Antibody variants against a RelE/ParE family toxin

The target is a type II toxin-antitoxin system toxin of the RelE/ParE family, from a Verrucomicrobiae bacterium. The site is mostly helical, with an adjoining strand and loop. Every structure and binding effect described here is computed, not measured.

Target sequence: MSFKVEFLAGAAGDLLSIYREISDFLDAHAEAFSTRLDRRLSQLSRFPELGPPFSERFRRLVLGKFPYAIFYSISGDRIFIHGIFQLQINPLLIKTRLKS

Starting antibody Fv: VH: EVQLVESGPALVKPTQTLTLTCSFSGFSIDEPLVSVSWIRQPPGKALEWLALIMNVGNSDYITYSSSLKTRLTISKDTSKSQVVLTMTNMDPVDTATYYCARSEGPYSFRGFSFDLWGRGTLVTVSS VL: QPVLTQPPSASGTPGQRVTISCSGSSSNIGPFGISWYQQVPGTAPKLLIYGNNKRPSGVPDRFSGSKSATSASLAISGLQSEDEADYYCAAFGIKGDLYAVFGGGTKLTVL

Predicted complex (target, then binder):
Amino acid sequence: MSFKVEFLAGAAGDLLSIYREISDFLDAHAEAFSTRLDRRLSQLSRFPELGPPFSERFRRLVLGKFPYAIFYSISGDRIFIHGIFQLQINPLLIKTRLKS
Amino acid sequence: EVQLVESGPALVKPTQTLTLTCSFSGFSIDEPLVSVSWIRQPPGKALEWLALIMNVGNSDYITYSSSLKTRLTISKDTSKSQVVLTMTNMDPVDTATYYCARSEGPYSFRGFSFDLWGRGTLVTVSS
Amino acid sequence: QPVLTQPPSASGTPGQRVTISCSGSSSNIGPFGISWYQQVPGTAPKLLIYGNNKRPSGVPDRFSGSKSATSASLAISGLQSEDEADYYCAAFGIKGDLYAVFGGGTKLTVL
């Protein structure tokens, strides 16, 4: 009853960038971010439609506690994480990343 | 079925360049957040991480131990399922067993660990 | 680069509970979690604990881990003679670049 959550390479890169930024301020924030992200990903694996639709193919799940959202798609019994972006990011950048 | 095997010379003279190959099967280095590292262990001493290569986005992400980075180069050949480490200017203090290891985590970087190790290859640096 | 410090040795008798500490030089020694490895002499290390306190399949539940901000601990309960080995903590982190670091290792002797 759980979906397999898979990061695409672009989302892996997003994670590195986010951790680099957060770690520059406070190491404790990096651990808190990791804990929050893992909880949201675990929730997605049980409840794939938890994030509301963003477009026909993509859903958006706000992380909470941190100003980021997870952009993902569902295919069969799998969830693909396409990106993790700041809430105030330029929507054109989101569209560019999600088109590929 | 999933395994890594190190290969390379058992003996290297001081100042020579060491080239080590990690041949693996049962997984792909092109899967996101899957990485291969090199780790060494001098006889009777602690493990020391050397380098990592991982697929992120449209390119490989490569990082090195800060103390050794000027001597190290890591690369991959996906078609051969190989990762190669080159270490320049070898010295007797570099005598060690060299391991390659896979690292990954359940969903993301959290829980990242060296979950699969090769058996190691001893490299002796001696005149 | 961060340094992880372990006691060089530890000992116990069969049935005893032993703990091995791992302390770091930074305010958070493992933002991605701490892992622990067992190395029997002459063999490659084997993963015992990942993500501070999780066991991979096949690792007995008498091995457990915990972490605070500046330190981590591996506990071995019901000590057995085959537990005699070297134990390493490790952490991944980011400081400009992703890095990994091992502790200095602890030689556990079972008396």

Numbering is sequential along each chain. H: and L: mark the antibody's heavy and light chains, and unprefixed residues belong to the target. Each mutant is made from the running best, initially the starting design, and compared with it. Only improvements are carried forward.

Should I expect H:Y107T + L:F32Y + L:G96W to leave predicted binding intact, or change it?

Result: Change it, greatly for the worse. Originally H:Tyr107 in CDR-H3 rests on Val5 and Leu41, L:Phe32 in CDR-L1 meets Tyr19, and the backbone of L:Gly96 in CDR-L3 hydrogen-bonds to Arg20. The mutant cannot be placed reliably, so contacts cannot show which replacement is responsible.

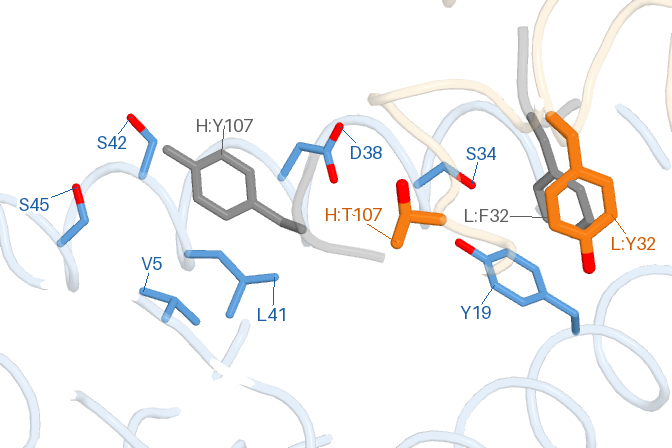
H:Y107T and L:F32Y laid onto the earlier pose near Val5, Tyr19 and Leu41, with old side chains gray, new ones orange and target residues blue. These views use one predicted model apiece and draw its polar contacts as dashes; the text counts only contacts that most of the models share.

Would L:L98P make the modelled binding worse or better?

Result: Worse. L:Leu98 in CDR-L3 has no stable target contact. Proline reaches Leu16, but the pose moves, and contacts with Leu41, Tyr19 and Asp27 are lost elsewhere. Its rigid ring may reshape the loop.

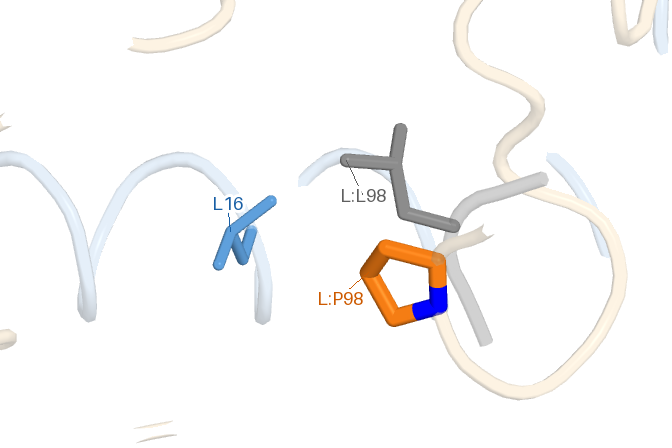
L:L98P beside Leu16.

Will H:F109M + L:N28K + L:F32A let the binder engage the target more strongly?

Result: No, less strongly, by prediction. H:Phe109 in CDR-H3 covers Leu15, Leu16 and Tyr19, whereas methionine misses Leu15. In CDR-L1, L:Lys28 lacks the asparagine's hydrogen bond to Glu31, and L:Ala32 no longer holds Tyr19. Any of these losses could contribute.

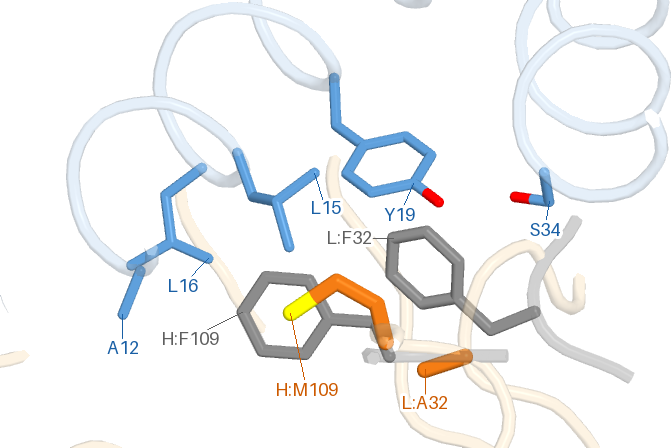
H:F109M and L:F32A near Leu15, Leu16 and Tyr19.

Does the H:F112R mutant retain less predicted affinity than the running best?

Result: No, it holds more and becomes the running best. Neither side chain at this CDR-H3 position steadily touches the target, so the effect is probably indirect. H:Tyr107 gains a hydrogen bond to the Phe7 backbone and L:Phe32 reaches Ser34, while contacts with Leu8, Ala9 and Leu41 lapse.

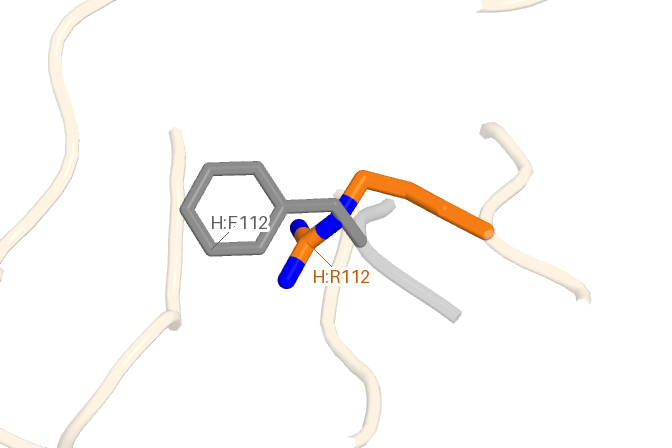
H:F112R, with no target residue close enough to draw.

Should I expect L:F32L to preserve predicted binding, or change it?

Result: Change it, for the worse. Phenylalanine lies against Tyr19 and Ser34, which leucine only grazes. A broad, flat ring seems to fill this space better than a shorter, branched chain.

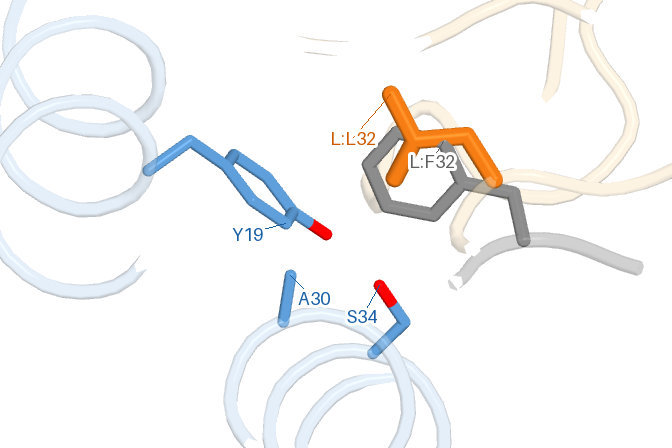
L:F32L near Tyr19, Ala30 and Ser34.

Would H:S108T + H:F109K + L:G96N worsen or improve the computed binding?

Result: Worsen it greatly. H:Ser108 in CDR-H3 hydrogen-bonds to Asp38 and, through its backbone, to Tyr19. Threonine keeps neither bond. H:Lys109 abandons Leu16 and Tyr19 for Asp38, and the pose changes, though L:Asn96 keeps the backbone bond to Arg20. A charged side chain plausibly suits the hydrophobic patch poorly, but its effect is not isolated.

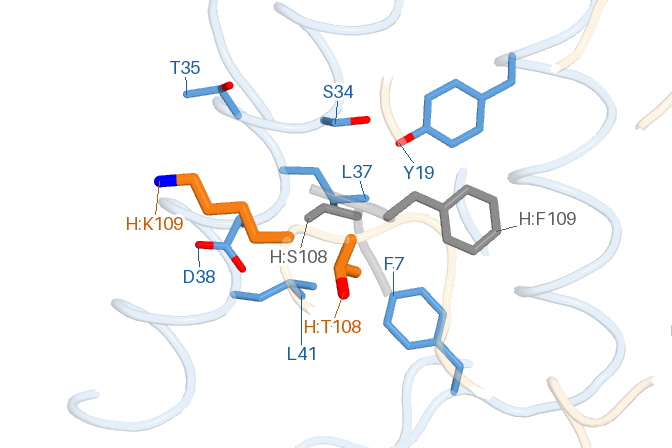
H:S108T and H:F109K near Phe7, Tyr19 and Asp38.

Will H:R110L + H:R112S + L:P31S strengthen the predicted engagement?

Result: No, it stays about the same. Leucine gives up the salt bridge from H:Arg110 in CDR-H3 to Asp38, and serine loosens the contact of L:Pro31 in CDR-L1 with Asp27 and Glu31. H:112 remains out of contact. New packing elsewhere, on Ala9 and Leu15, may compensate.

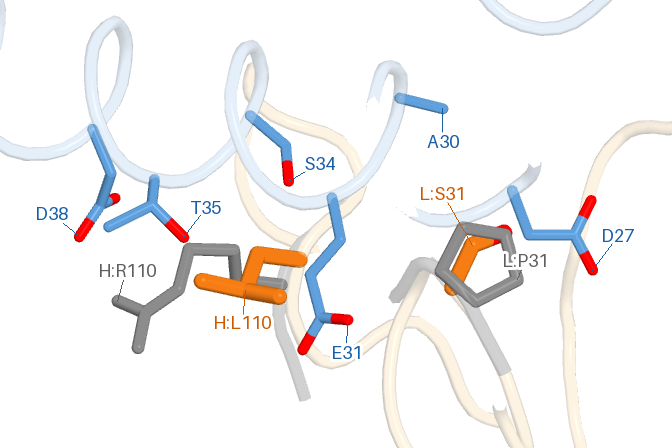
H:R110L and L:P31S near Glu31, Ser34 and Asp38.

Does H:F109L + L:P31A retain less predicted affinity than the running best?

Result: No, about the same. H:Leu109 keeps Tyr19 but releases Leu16, and L:Ala31 keeps Glu31 but releases Asp27. Smaller nonpolar side chains appear adequate in this combination.

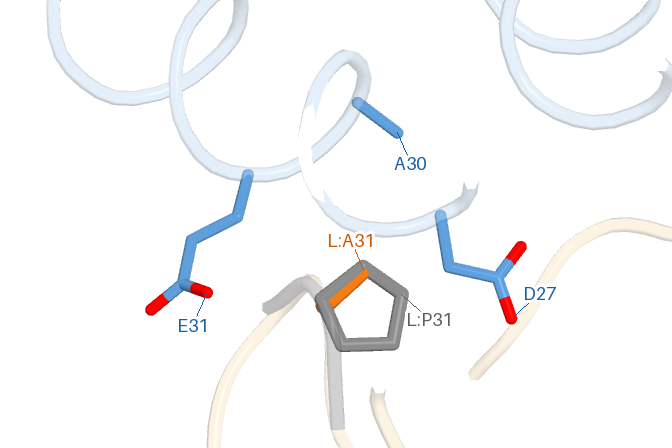
L:P31A near Asp27, Ala30 and Glu31.

Should I expect L:G96W to alter the modelled binding?

Result: No, it stays essentially intact. The hydrogen bond to Arg20 comes from the binder's backbone and survives, which probably explains why so large a side chain is tolerated.

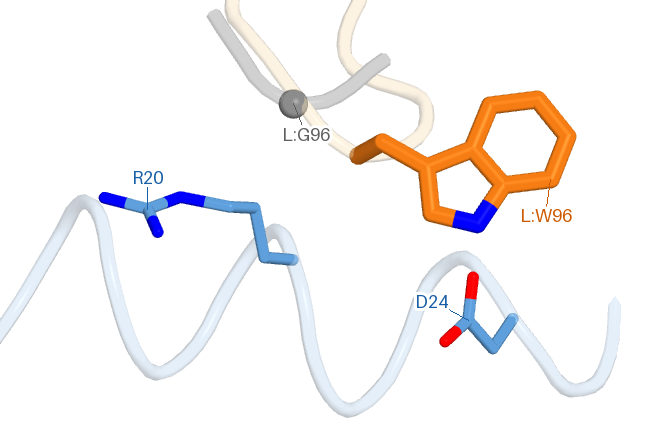
L:G96W near Arg20 and Asp24.

Hypothetically, would H:G105A + H:Y107I + L:I94F make binding worse or better?

Result: Better, by prediction, and this becomes the running best. L:Ile94 in CDR-L3 touches Tyr19 and Arg20, and phenylalanine extends that coverage to Leu16 and Ser23. H:107 trades Glu6 and Phe7 for hydrophobic contact with Leu15 and Leu16. H:105 in CDR-H3 has no steady contact either way. Better nonpolar packing may explain the gain, but this mutant cannot divide the credit.

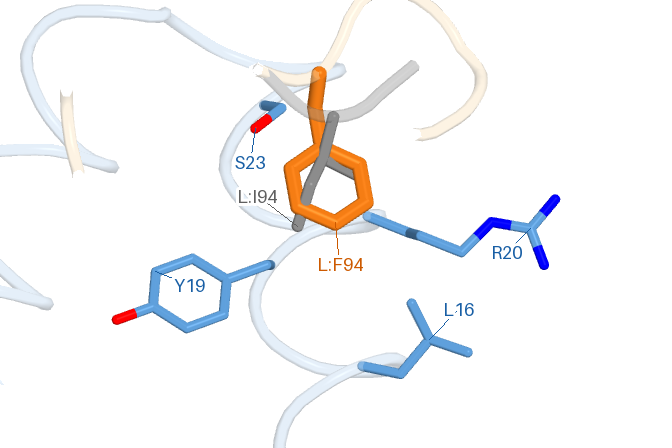
L:I94F near Leu16, Tyr19, Arg20 and Ser23.

Will H:E31T + H:F109L let the binder engage more strongly in the model?

Result: Yes, more strongly, and it becomes the running best. H:Phe109 now lies against Ser34 and Asp38, whereas leucine settles on Tyr19, arguably a better partner for a nonpolar group. H:31 in CDR-H1 loses a negative charge without steadily touching the target. Either replacement may matter.

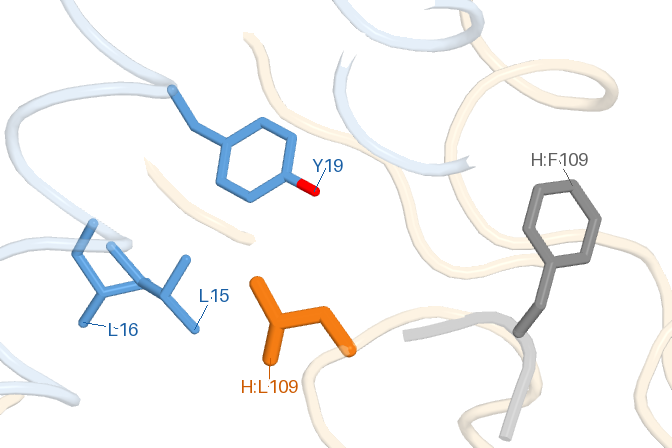
H:F109L near Leu15, Leu16 and Tyr19, with the old binder laid onto the new pose.

Does H:I107V + L:G30D + L:F94L retain less computed affinity than the running best?

Result: Yes, far less. H:Ile107 now rests on Leu41, and valine keeps that contact and adds Val5. L:Leu94 holds Tyr19 but loses Leu16 and Arg20. L:Asp30 in CDR-L1, like the glycine, only brushes Glu31, but brings a like charge near it. Lost packing and repulsion are both plausible causes.

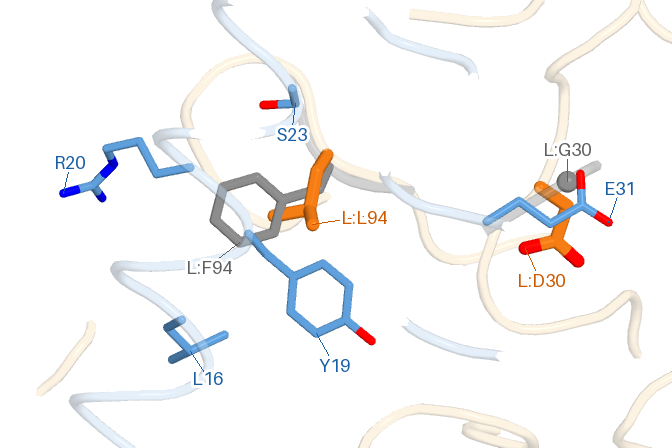
L:F94L and L:G30D near Leu16, Tyr19, Arg20 and Glu31.

Should I expect H:I107F to leave predicted binding intact, or change it?

Result: Change it, much for the worse. The side chain leaves Leu41 for Leu16 and Tyr19. H:Leu109 loses Tyr19, and H:Ser108 loses Phe7 and its hydrogen bond to Asp38. Tyrosine occupied this position in earlier designs, so the trouble is probably this loop rearrangement rather than ring size alone.

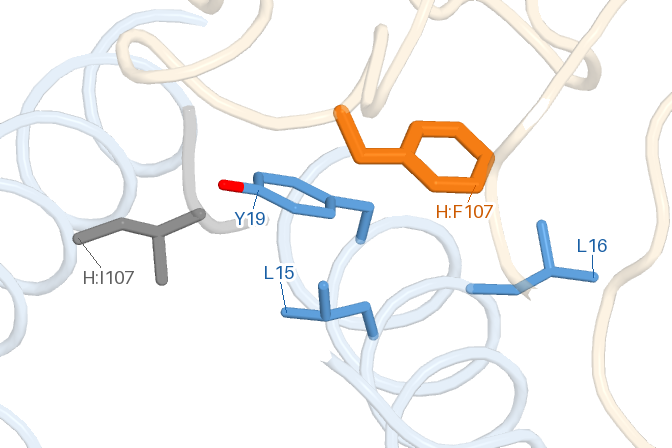
H:I107F near Leu15, Leu16 and Tyr19, with the old binder laid onto the new pose.

Would H:L109Y + H:R110W + L:F94Y make the modelled binding worse or better?

Result: Far worse. The pose moves, with H:109 going from Tyr19 to Ser34 and Asp38, and H:110 from Ser34 and Thr35 to Phe7 and Leu41. L:Tyr94 hydrogen-bonds to Arg20 but loses Leu16 and Tyr19. Together, the larger side chains may not fit the previous arrangement.

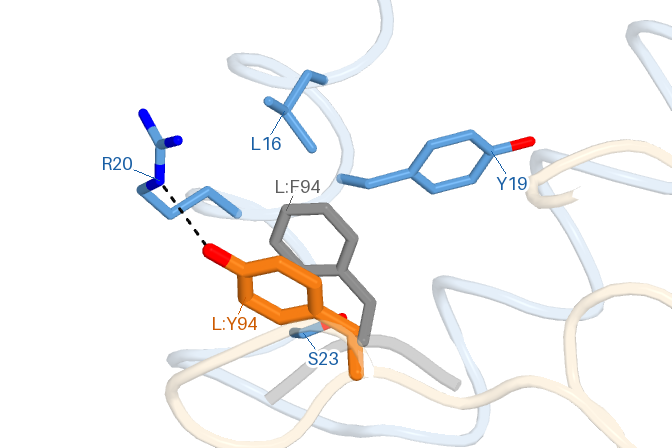
L:F94Y near Leu16, Tyr19, Arg20 and Ser23.

Will H:Y61H let the binder engage the target more strongly?

Result: No, about as strongly, by prediction. Histidine at this CDR-H2 position keeps tyrosine's contact with Leu16 and adds a hydrogen bond to Arg20. That bond may gain little over bonding with water.

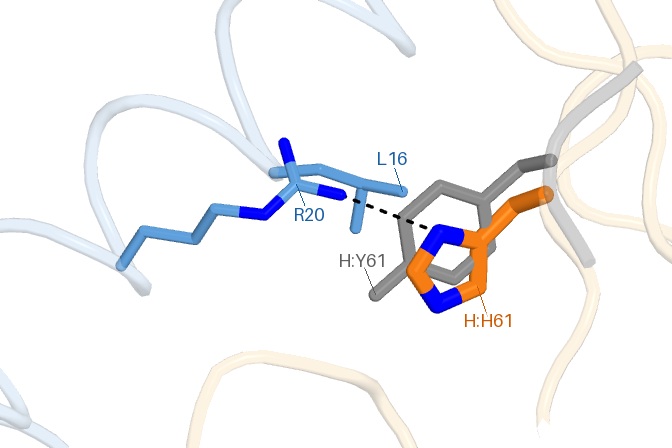
H:Y61H beside Leu16 and Arg20.

Does H:L109V + L:S27N + L:F94D retain less predicted affinity than the running best?

Result: Yes, far less, and no reliable pose emerges. Beforehand, H:Leu109 and L:Phe94 both touch Tyr19, while L:Ser27 in CDR-L1 skims Asp27. Replacing a well-packed ring with a carboxylate is a likely cost, though no new contacts are available to confirm it.

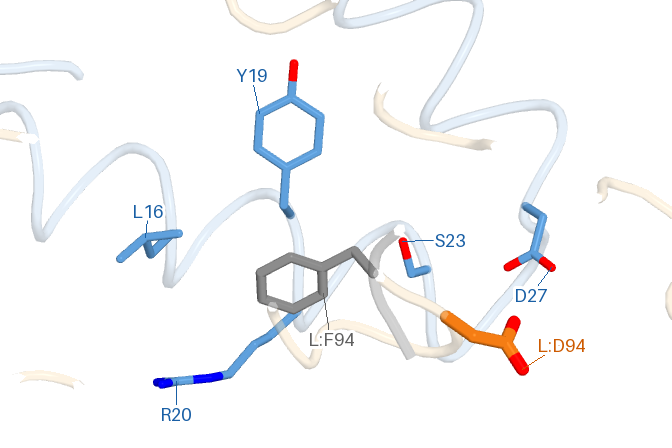
L:F94D near Leu16, Tyr19 and Arg20.

Should I expect L:F32Y to preserve the computed binding, or change it?

Result: Change it, greatly for the worse. Tyrosine keeps Tyr19, reaches Ala30 and hydrogen-bonds to Ser23, while H:Ser108 loses Phe7. These contacts do not readily explain so large a drop. The added hydroxyl may be costly to bury.

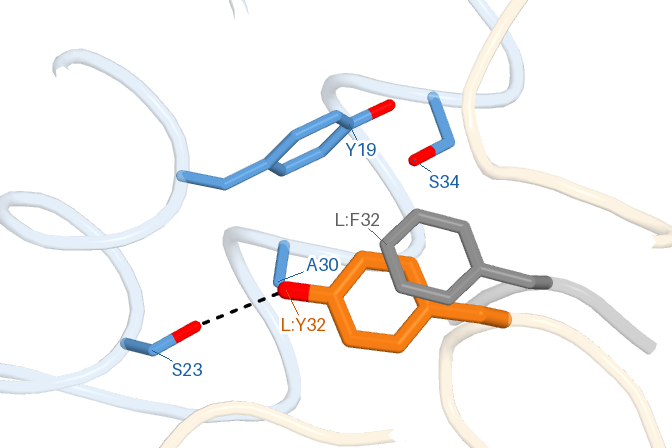
L:F32Y near Tyr19, Ser23, Ala30 and Ser34.

Hypothetically, would L:F94I make binding worse or better?

Result: Worse, by prediction. Isoleucine keeps Tyr19 but loses Leu16 and Arg20. This lone reversal suggests that the ring's wider reach contributed to the earlier gain from H:G105A + H:Y107I + L:I94F.

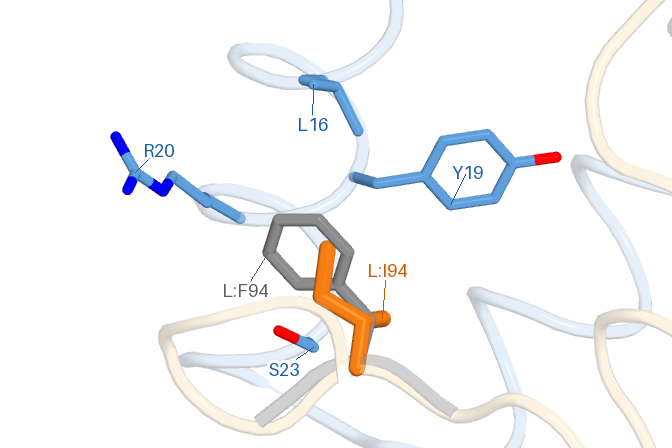
L:F94I near Leu16, Tyr19, Arg20 and Ser23.

The best design overall carries H:E31T + H:G105A + H:Y107I + H:F109L + H:F112R + L:I94F. It is predicted to bind far better than the start, with a confidently modelled interface.

Final sequence: VH: EVQLVESGPALVKPTQTLTLTCSFSGFSIDTPLVSVSWIRQPPGKALEWLALIMNVGNSDYITYSSSLKTRLTISKDTSKSQVVLTMTNMDPVDTATYYCARSEAPISLRGRSFDLWGRGTLVTVSS VL: QPVLTQPPSASGTPGQRVTISCSGSSSNIGPFGISWYQQVPGTAPKLLIYGNNKRPSGVPDRFSGSKSATSASLAISGLQSEDEADYYCAAFGFKGDLYAVFGGGTKLTVL

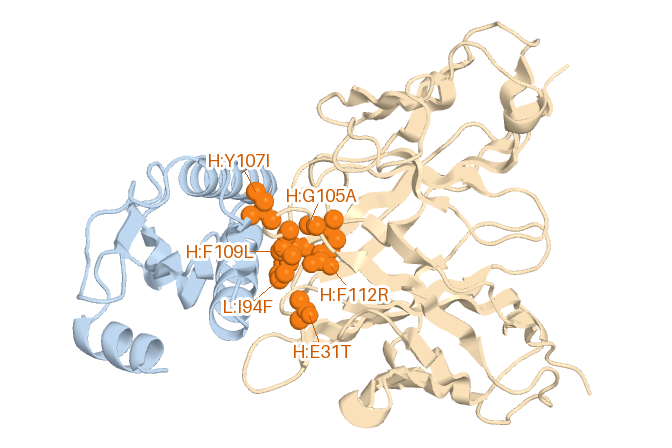
The final complex, with the target pale blue, the binder pale orange and side chains that differ from the start as orange spheres.

The predictions favor nonpolar coverage of Leu16 and Tyr19. Phenylalanine is preferred at L:94, spanning both and Arg20, and at L:32, against Tyr19. Leucine at H:109 also meets Tyr19, while H:Met54, H:Val56 and a ring at H:61 surround Leu16. Isoleucine at H:107 covers Leu41, and H:Pro32 and H:Leu33 cover the stretch from Phe7 to Ala12.

The favored design also keeps hydrogen bonds from H:Ser108 to Asp38 and from the H:Gly57 backbone to Ala9, plus salt bridges from L:Asp97 to Arg20 and L:Lys67 to Glu31. L:96 works through its backbone and has room for bulk. Arginine is favored over phenylalanine at H:112, despite making no steady contact.

The predictions argue against smaller side chains at L:32 or L:94, tyrosine at L:32, phenylalanine at H:107 and proline at L:98. Charges at H:109 or L:94 look unfavorable too, though they appear only alongside other replacements. An added hydrogen bond does not by itself improve predicted binding here.